Q: The target is a lactococcin 972 family bacteriocin from Corynebacterium, possibly just one domain of it: MRGLPCTKNESVGGGDWSYGWRLINGPTKECFSNYMHRSKSHTATASMGGDSRSATARSGNWANASVRAGYGSGTCFTYWSTQ

The starting binder is a nanobody: QVQLVESGGGLVQAGDSLRLSCAASGRTSDDYVGGWFRQALGKEREFVAVINSSGSSTYYTDSVKGRFTISRDNAKNTVYLQMNSLKPEDTAVYYCARDEFYDSYSYKERKFPAYWGQGTQVTVSS

Predicted complex (target, then binder):
């Protein structure tokens, strides 16, 4: 891998959350949020540089969301929720 | 809020060495990735090097491998770029950057701030 991964992992809201940011291909920054809940539908969201992506998954499946922008394009925000 | 200030730039001859420093002030933590970018006149800003929070992982653009070394001193809140065997092609404004893992939280949200310095000029004459 060319960039350095900057990943956090937590058990939260009854599910597993893997989120953070990483550098890919030199100056590209990726903001990501991955969440899985075994008994509820759930959503993961990543937002950076005025762009936002969300993914929704049924129980037991990973919801994976990411946004890419140039390095220095701003703060990476990550979220999770259950339904 | 974190402020970053670069220092150590200047005019040198090809083959010389320089050490750039990126000092952070304000509320700081060690939980960040430090990085260096550079921008030559008329060119886009390009990635030079990054270092993870512990200093255990580094990554360099191909043109500086073996010549440049990124390091950090967490006690001084400072990231360094040691530049050896400088070439005229290394002439640029050098910017440091810091991407933090988060500075606050809520139950459902994490925030990862990004900060940039103002830049320091490095000029390498032949």
């Amino acid at each position: 891998m060319r960039g350095l991964p900057c990943t956090k992992n937590e058990s939260v809201g009854g599910g597993d959350w893997s989120y953070g940011w990483r550098l890919i291909n030199g100056p590209t920054k990726e903001c990501f949020s991955n969440y899985m809940h075994r008994s509820k539908s759930h959503t993961a969201t990543a937002s950076m540089g005025g762009d936002s992506r969300s993914a929704t998954a049924r129980s037991g499946n990973w919801a994976n969301a990411s946004v890419r922008a140039g390095y220095g394009s701003g703060t990476c925000f990550t979220y999770w929720s259950t339904q | 809020q974190v402020q970053l200030v670069e220092s150590g730039g200047g005019l040198v001859q090809a083959g010389d060495s320089l050490r750039l420093s990126c000092a952070a002030s304000g509320r700081t933590s060690d939980d960040y990735v430090g990085g260096w970018f550079r921008q030559a006149l008329g060119k886009e800003r390009e990635f030079v090097a990054v270092i993870n929070s512990s200093g255990s992982s580094t990554y360099y653009t191909d043109s500086v491998k073996g010549r440049f070394t990124i390091s950090r001193d967490n006690a001084k809140n400072t990231v360094y770029l040691q530049m050896n065997s400088l070439k005229p092609e290394d002439t640029a404004v050098y910017y440091c950057a810091r991407d933090e893992f988060y500075d606050s939280y809520s139950y459902k949200e994490r925030k990862f701030p990004a900060y940039w310095g103002q830049g320091t000029q490095v000029t390498v004459s032949s």

How does it sit?

A: Mainly through CDR3. With each chain numbered sequentially, binder residues 107 to 112 run along the target's C76 to W80 strand, forming backbone hydrogen bonds. The binder's F112 lies against target Y19, G20 and W21, while its D31, D99 and R110 form salt bridges with target K8, K29 and E10, respectively. All structures and binding outcomes here are computed, not measured.

Q: Is the K108->H variant worth pursuing for binding?

A: Yes, it is predicted to bind better and becomes the baseline. In CDR3, histidine keeps lysine's backbone pairing and packing with target W80. It also adds a hydrogen bond to that residue's backbone, which may explain the gain.

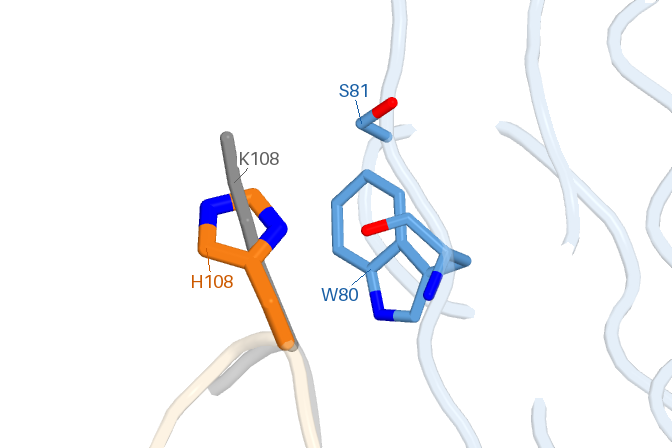
K108->H beside target W80 and S81, with the old side chain gray, the new one orange and target residues blue. In every panel, a dashed line is a polar contact in that particular model; the text counts only contacts that most of the models share.

Q: Does V33->D/S57->L/F112->L bind more tightly or more loosely than the baseline?

A: Far more loosely, by prediction, with no reliable placement on the target. In the baseline, binder V33 in CDR1 touches target W21, S57 in CDR2 has no steady partner, and F112 nestles among target C6, K8, Y19, G20, W21 and C76. Disturbed hydrophobic packing is plausible, but no single replacement can be blamed.

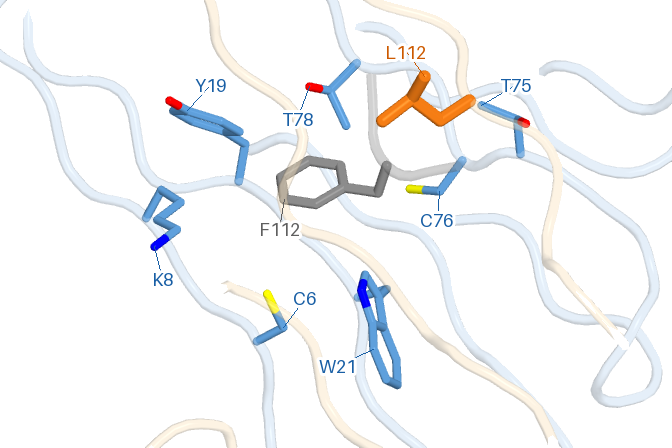
F112->L laid onto the earlier pose, near target Y19, W21 and C76.

Q: Could D31->I/R110->L/F112->Y give the binder a tighter hold?

A: No, the predicted hold is far looser, and the pose is uncertain. The first two replacements remove the charges that pair with target K8 and E10, and the third adds a hydroxyl to a closely surrounded ring. Any of these could contribute.

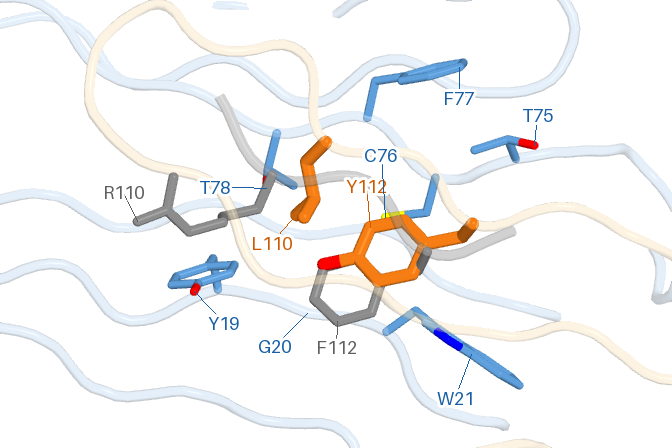
F112->Y and R110->L near target Y19, W21 and T78.

Q: Is V33->I/D99->L/R110->L neutral for binding?

A: No, it is predicted to be very detrimental, and no dependable complex emerges. Isoleucine adds bulk beside target W21, and the leucines cannot form the salt bridges to target K29 and E10. Losing both charge pairs is a possible cause.

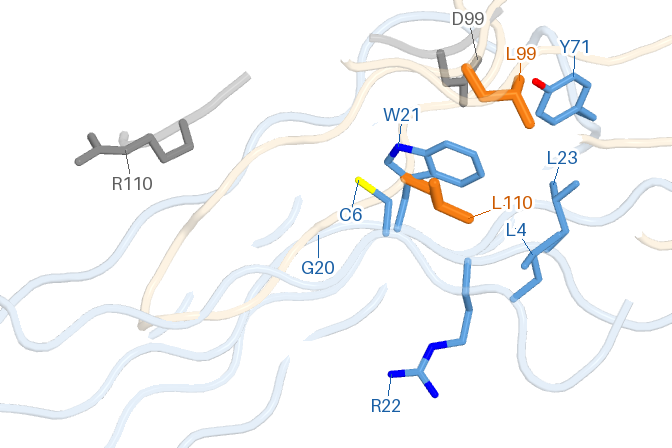
R110->L and D99->L laid onto the earlier pose, with target W21, L23 and Y71.

Q: What is the net effect of F112->K?

A: A large predicted loss, leaving no trustworthy pose. This replacement alone puts a flexible, charged chain where a ring fits against target Y19 and W21. The site probably tolerates charge poorly, especially with target K8 nearby.

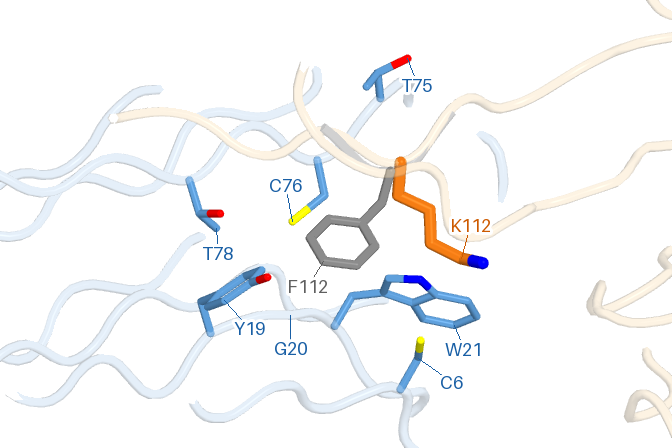
F112->K among target Y19, G20, W21 and C76.

Q: Does Y107->D/P113->I/A114->L lose affinity?

A: No, it gains a great deal of predicted affinity and becomes the baseline. Binder D107 keeps its contact with target V12 and its backbone hydrogen bond to W80, but gives up tyrosine's packing against W80 and bond to G13. Binder I113 only grazes target T75, and L114 rests against G74, like the residues they replace. Elsewhere, binder F101 gains contact with target Y19. These contacts hardly explain so large a gain, and the credit belongs to the set.

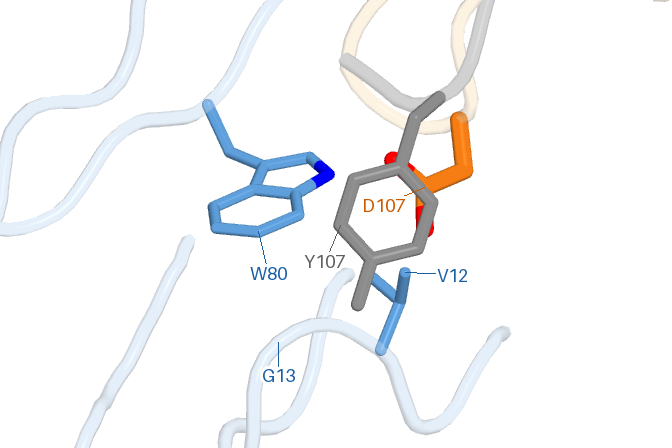
Y107->D beside target V12, G13 and W80.

Q: Is V33->D worth pursuing?

A: No, it is predicted to bind worse. Aspartate touches target C6 and W21 just as valine does, so the likely cost is holding a charge against nonpolar neighbours.

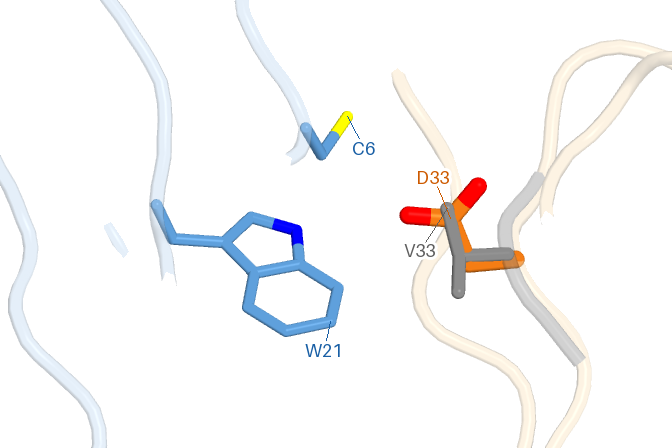
V33->D against target C6 and W21.

Q: Does F112->L alone bind more tightly or more loosely?

A: Much more loosely, in the model. Leucine keeps the backbone pairing with target C76 and still touches G20 and W21, but no longer reaches C6, K8 or Y19. Being hydrophobic seems insufficient without the ring's breadth.

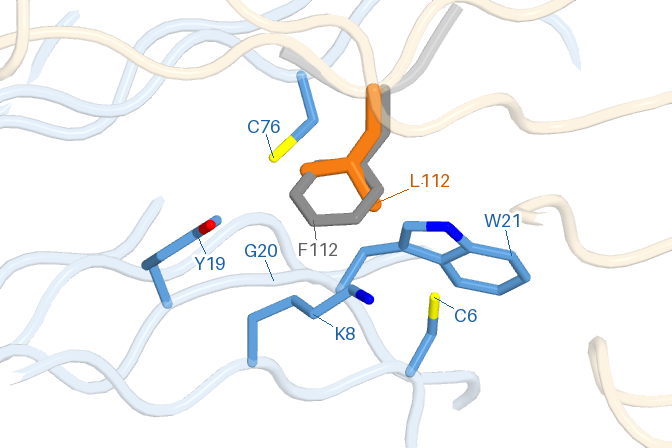
F112->L among target C6, K8, Y19, G20, W21 and C76.

Q: Could D99->G tighten the hold?

A: No, the predicted hold is far looser. In the baseline, this CDR3 aspartate forms a salt bridge with target K29 and both packs against and hydrogen bonds to W21. Glycine keeps only a faint touch on W21. Nearby contacts shift too, with binder V33 leaving target W21 and binder L114 moving onto it, so the aspartate may also organize its surroundings.

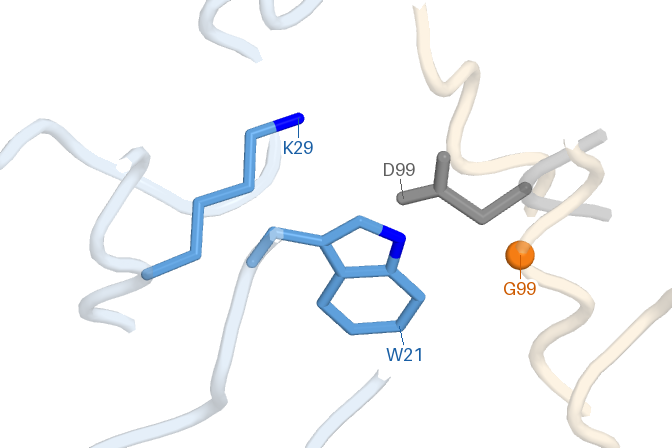
D99->G beside target W21 and K29.

Q: Is V33->S/D107->E/E109->R a neutral change?

A: Yes, about neutral by prediction, so the baseline stays. Binder S33 keeps target W21 but loses C6, E107 adds packing against target W80, and R109 still lies against target Y79 without the former hydrogen bond. These positions may be forgiving, or gains and losses may cancel.

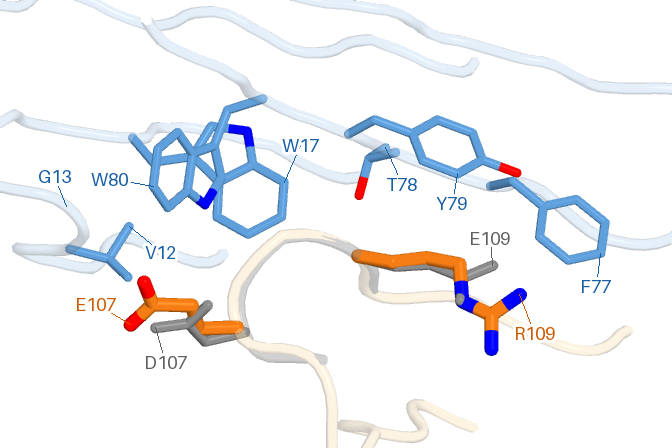
D107->E and E109->R near target V12, Y79 and W80.

Q: What is the net effect of D31->Q/D107->F/L114->M?

A: A predicted loss. Neutral glutamine in CDR1 gives up the salt bridge to target K8. Binder F107 adds contact with target W80, and M114 with target Y71, but the extra packing apparently fails to compensate. The bridge is a suspect, though it is not isolated.

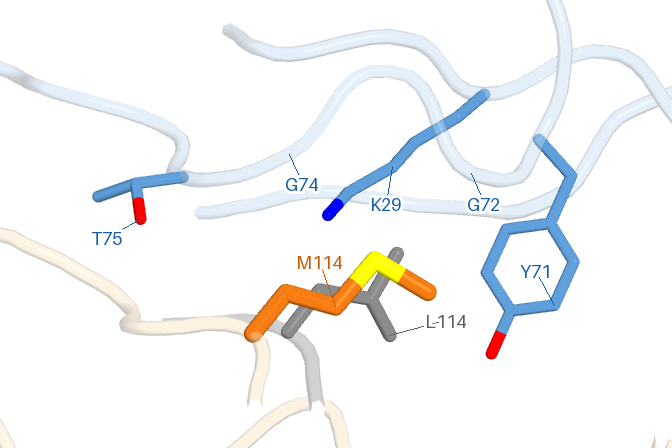
L114->M near target Y71 and G74.

Q: Does D99->K lose affinity?

A: Yes, predicted affinity falls sharply, and the binder finds no convincing position. A positive charge replaces the partner of target K29, probably turning attraction into repulsion.

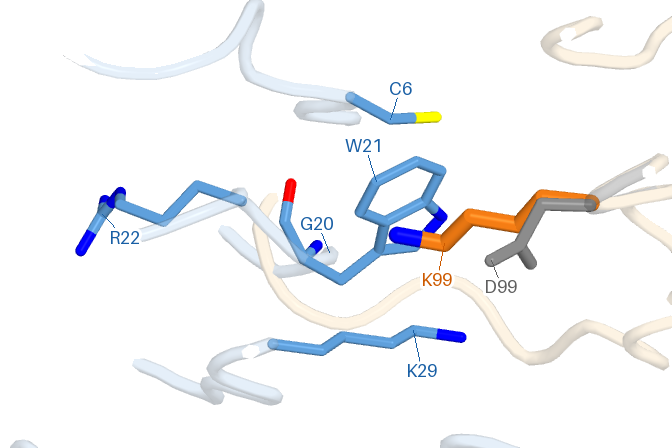
D99->K laid onto the earlier pose, near target W21 and K29.

Q: Is I51->V/H108->V/R110->A worth pursuing?

A: No, it is predicted to bind worse. Binder position 51 in CDR2 has no steady contact either way. Binder V108 loses histidine's extra hydrogen bond to target W80, and A110 loses the salt bridge to target E10 and the packing against W17. Neighbouring contacts with target V12 and Y79 also thin out. The backbone pairing survives, which suggests that the side chains matter too.

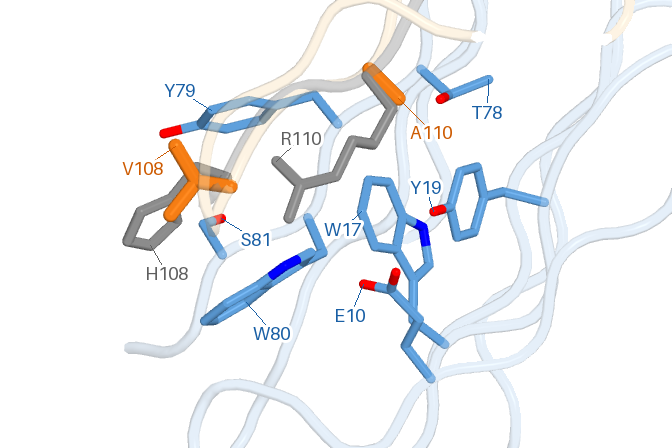
R110->A and H108->V near target E10, W17, Y19 and W80.

Q: Does S57->E/Y59->V/D99->L bind more tightly or more loosely?

A: More loosely, as modelled. In CDR2, binder E57 makes fuller contact with target L4, while V59 keeps L4 but loses tyrosine's reach to M1 and G3. Binder L99 still lies against target W21, but has neither the hydrogen bond to it nor the bridge to K29. Either set of losses could be responsible.

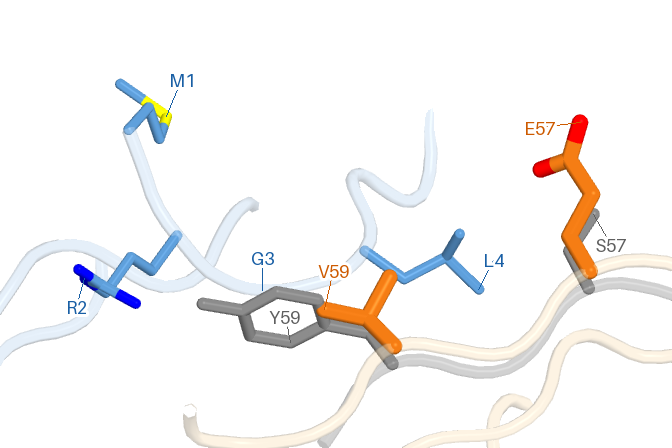
Y59->V and S57->E beside target M1, G3 and L4.

Q: Could D107->Y/R110->H/L114->S give a tighter hold?

A: No, the computed hold is looser. Binder Y107 regains its contacts with target G13 and W80, and S114 hydrogen bonds to target K29 and G74. However, binder H110 offers target E10 a hydrogen bond in place of a salt bridge, and binder E109 leaves target Y79. The new polar contacts seem not to make up for what goes.

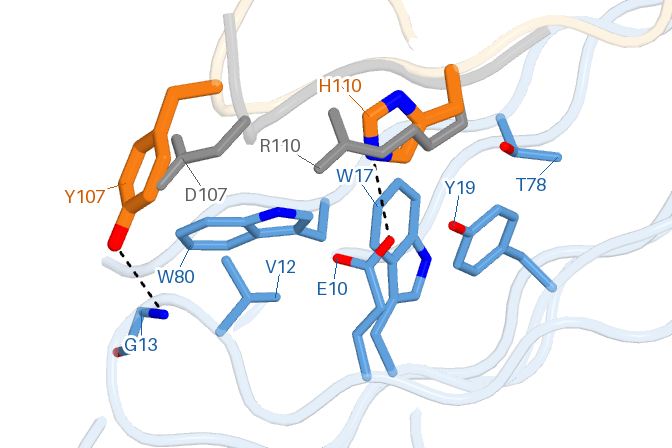
R110->H and D107->Y near target E10, G13 and W80.

Q: Is I51->L/F112->Y/I113->F neutral?

A: No, it is predicted to be detrimental. Binder L51 brushes target L4, and F113 settles against target T75. Binder Y112 hydrogen bonds to the backbone of target C6 but loses packing against C6 and K8. The hydroxyl may displace the ring, though the other replacements cloud that reading.

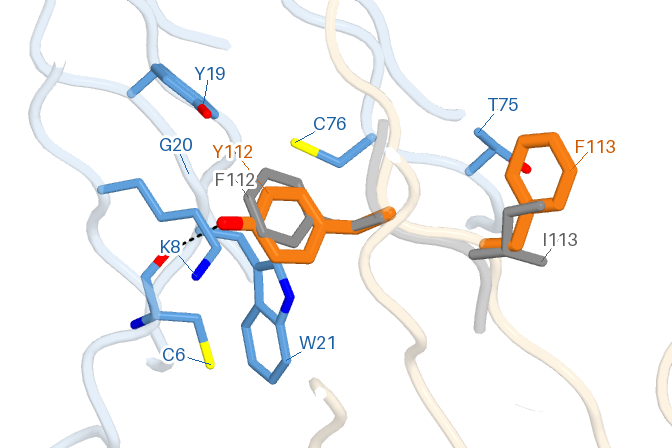
F112->Y and I113->F near target C6, K8, W21 and T75.

Q: What is the net effect of Y59->W/D99->E/L114->Y?

A: A large predicted loss. Binder W59 leaves target M1, G3 and L4 for L23 and G26. Binder E99 keeps aspartate's interactions, while Y114 adds packing against target Y71 and G72 and hydrogen bonds to K29 and G72. The contacts do not readily explain the drop, although three larger side chains may strain the fit.

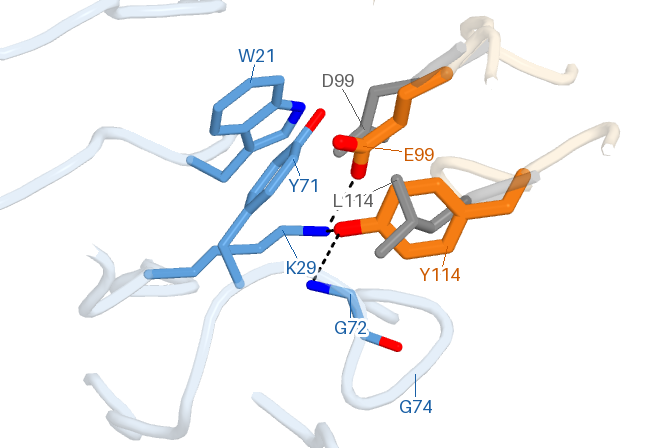
L114->Y and D99->E near target W21, K29, Y71 and G72.

Q: Does S57->F/F112->Y/L114->P lose affinity?

A: Yes, predicted affinity drops greatly. Binder F57 leans on target L4, and P114 still touches target G74, but Y112 loses packing against target C6, K8, Y19 and C76. A poorly seated ring is a plausible cause, and proline may also constrain the loop.

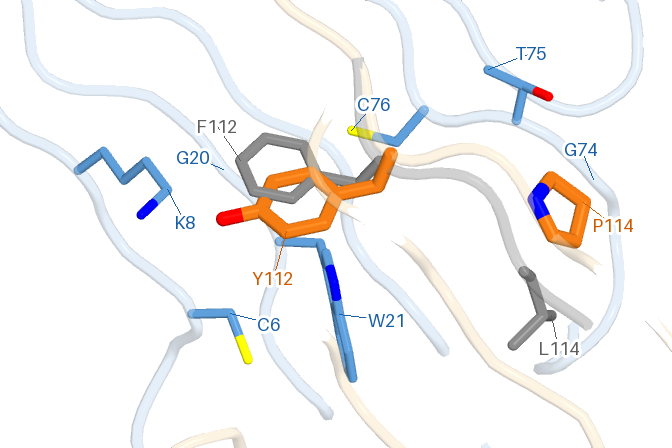
F112->Y and L114->P near target G20, W21, G74 and C76.

Q: Is D31->T/D107->E/F112->L worth pursuing?

A: No, it is predicted to bind far worse. Binder T31 loses the salt bridge to target K8, E107 trades target V12 for W80, and L112 loses target C6 and K8. Since F112->L alone causes a large predicted loss, it could account for much of this one.

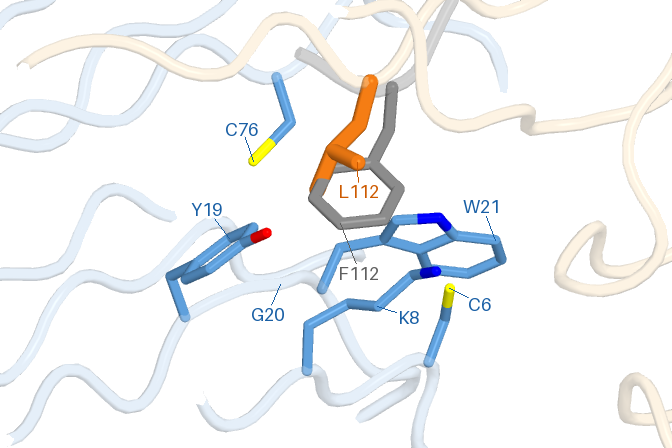
F112->L with target C6, K8, Y19 and W21.

Q: Which design is best overall?

A: The one carrying K108->H/Y107->D/P113->I/A114->L. It is predicted to bind far better than the start, with moderate confidence in its interface: QVQLVESGGGLVQAGDSLRLSCAASGRTSDDYVGGWFRQALGKEREFVAVINSSGSSTYYTDSVKGRFTISRDNAKNTVYLQMNSLKPEDTAVYYCARDEFYDSYSDHERKFILYWGQGTQVTVSS

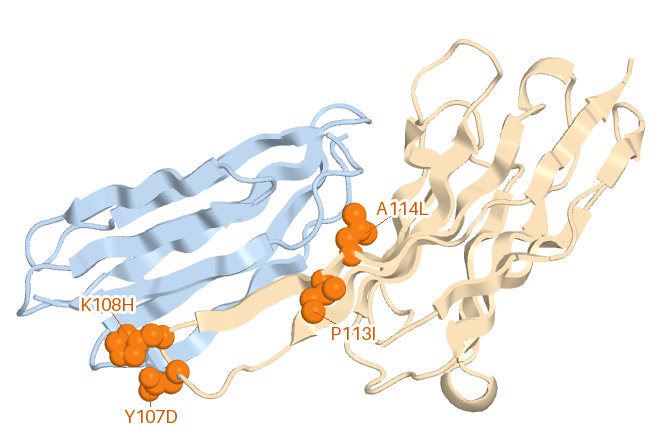
The final complex, with the target pale blue, the binder pale orange and the side chains that differ from the start as orange spheres.

Q: What does this target want from a binder?

A: The predictions favor a CDR3 that pairs its backbone with the target's C76 to W80 strand. The clearest needs are phenylalanine at binder position 112, against target Y19, G20 and W21, and aspartate at 99, between target W21 and K29. Every variant replacing either fares worse, including those with tyrosine at 112 or glutamate at 99, though these two appear only in combinations.

The predictions also favor histidine at binder position 108 beside target W80, an uncharged side chain at 33, and D107, I113 and L114 as a set. Binder R110 and D31, facing target E10 and K8, look worth keeping, as does Y59 near target L4, though none is changed alone. What to avoid is a charged or smaller side chain at 112, glycine or a positive charge at 99, aspartate at 33, and trading salt bridges for extra packing elsewhere.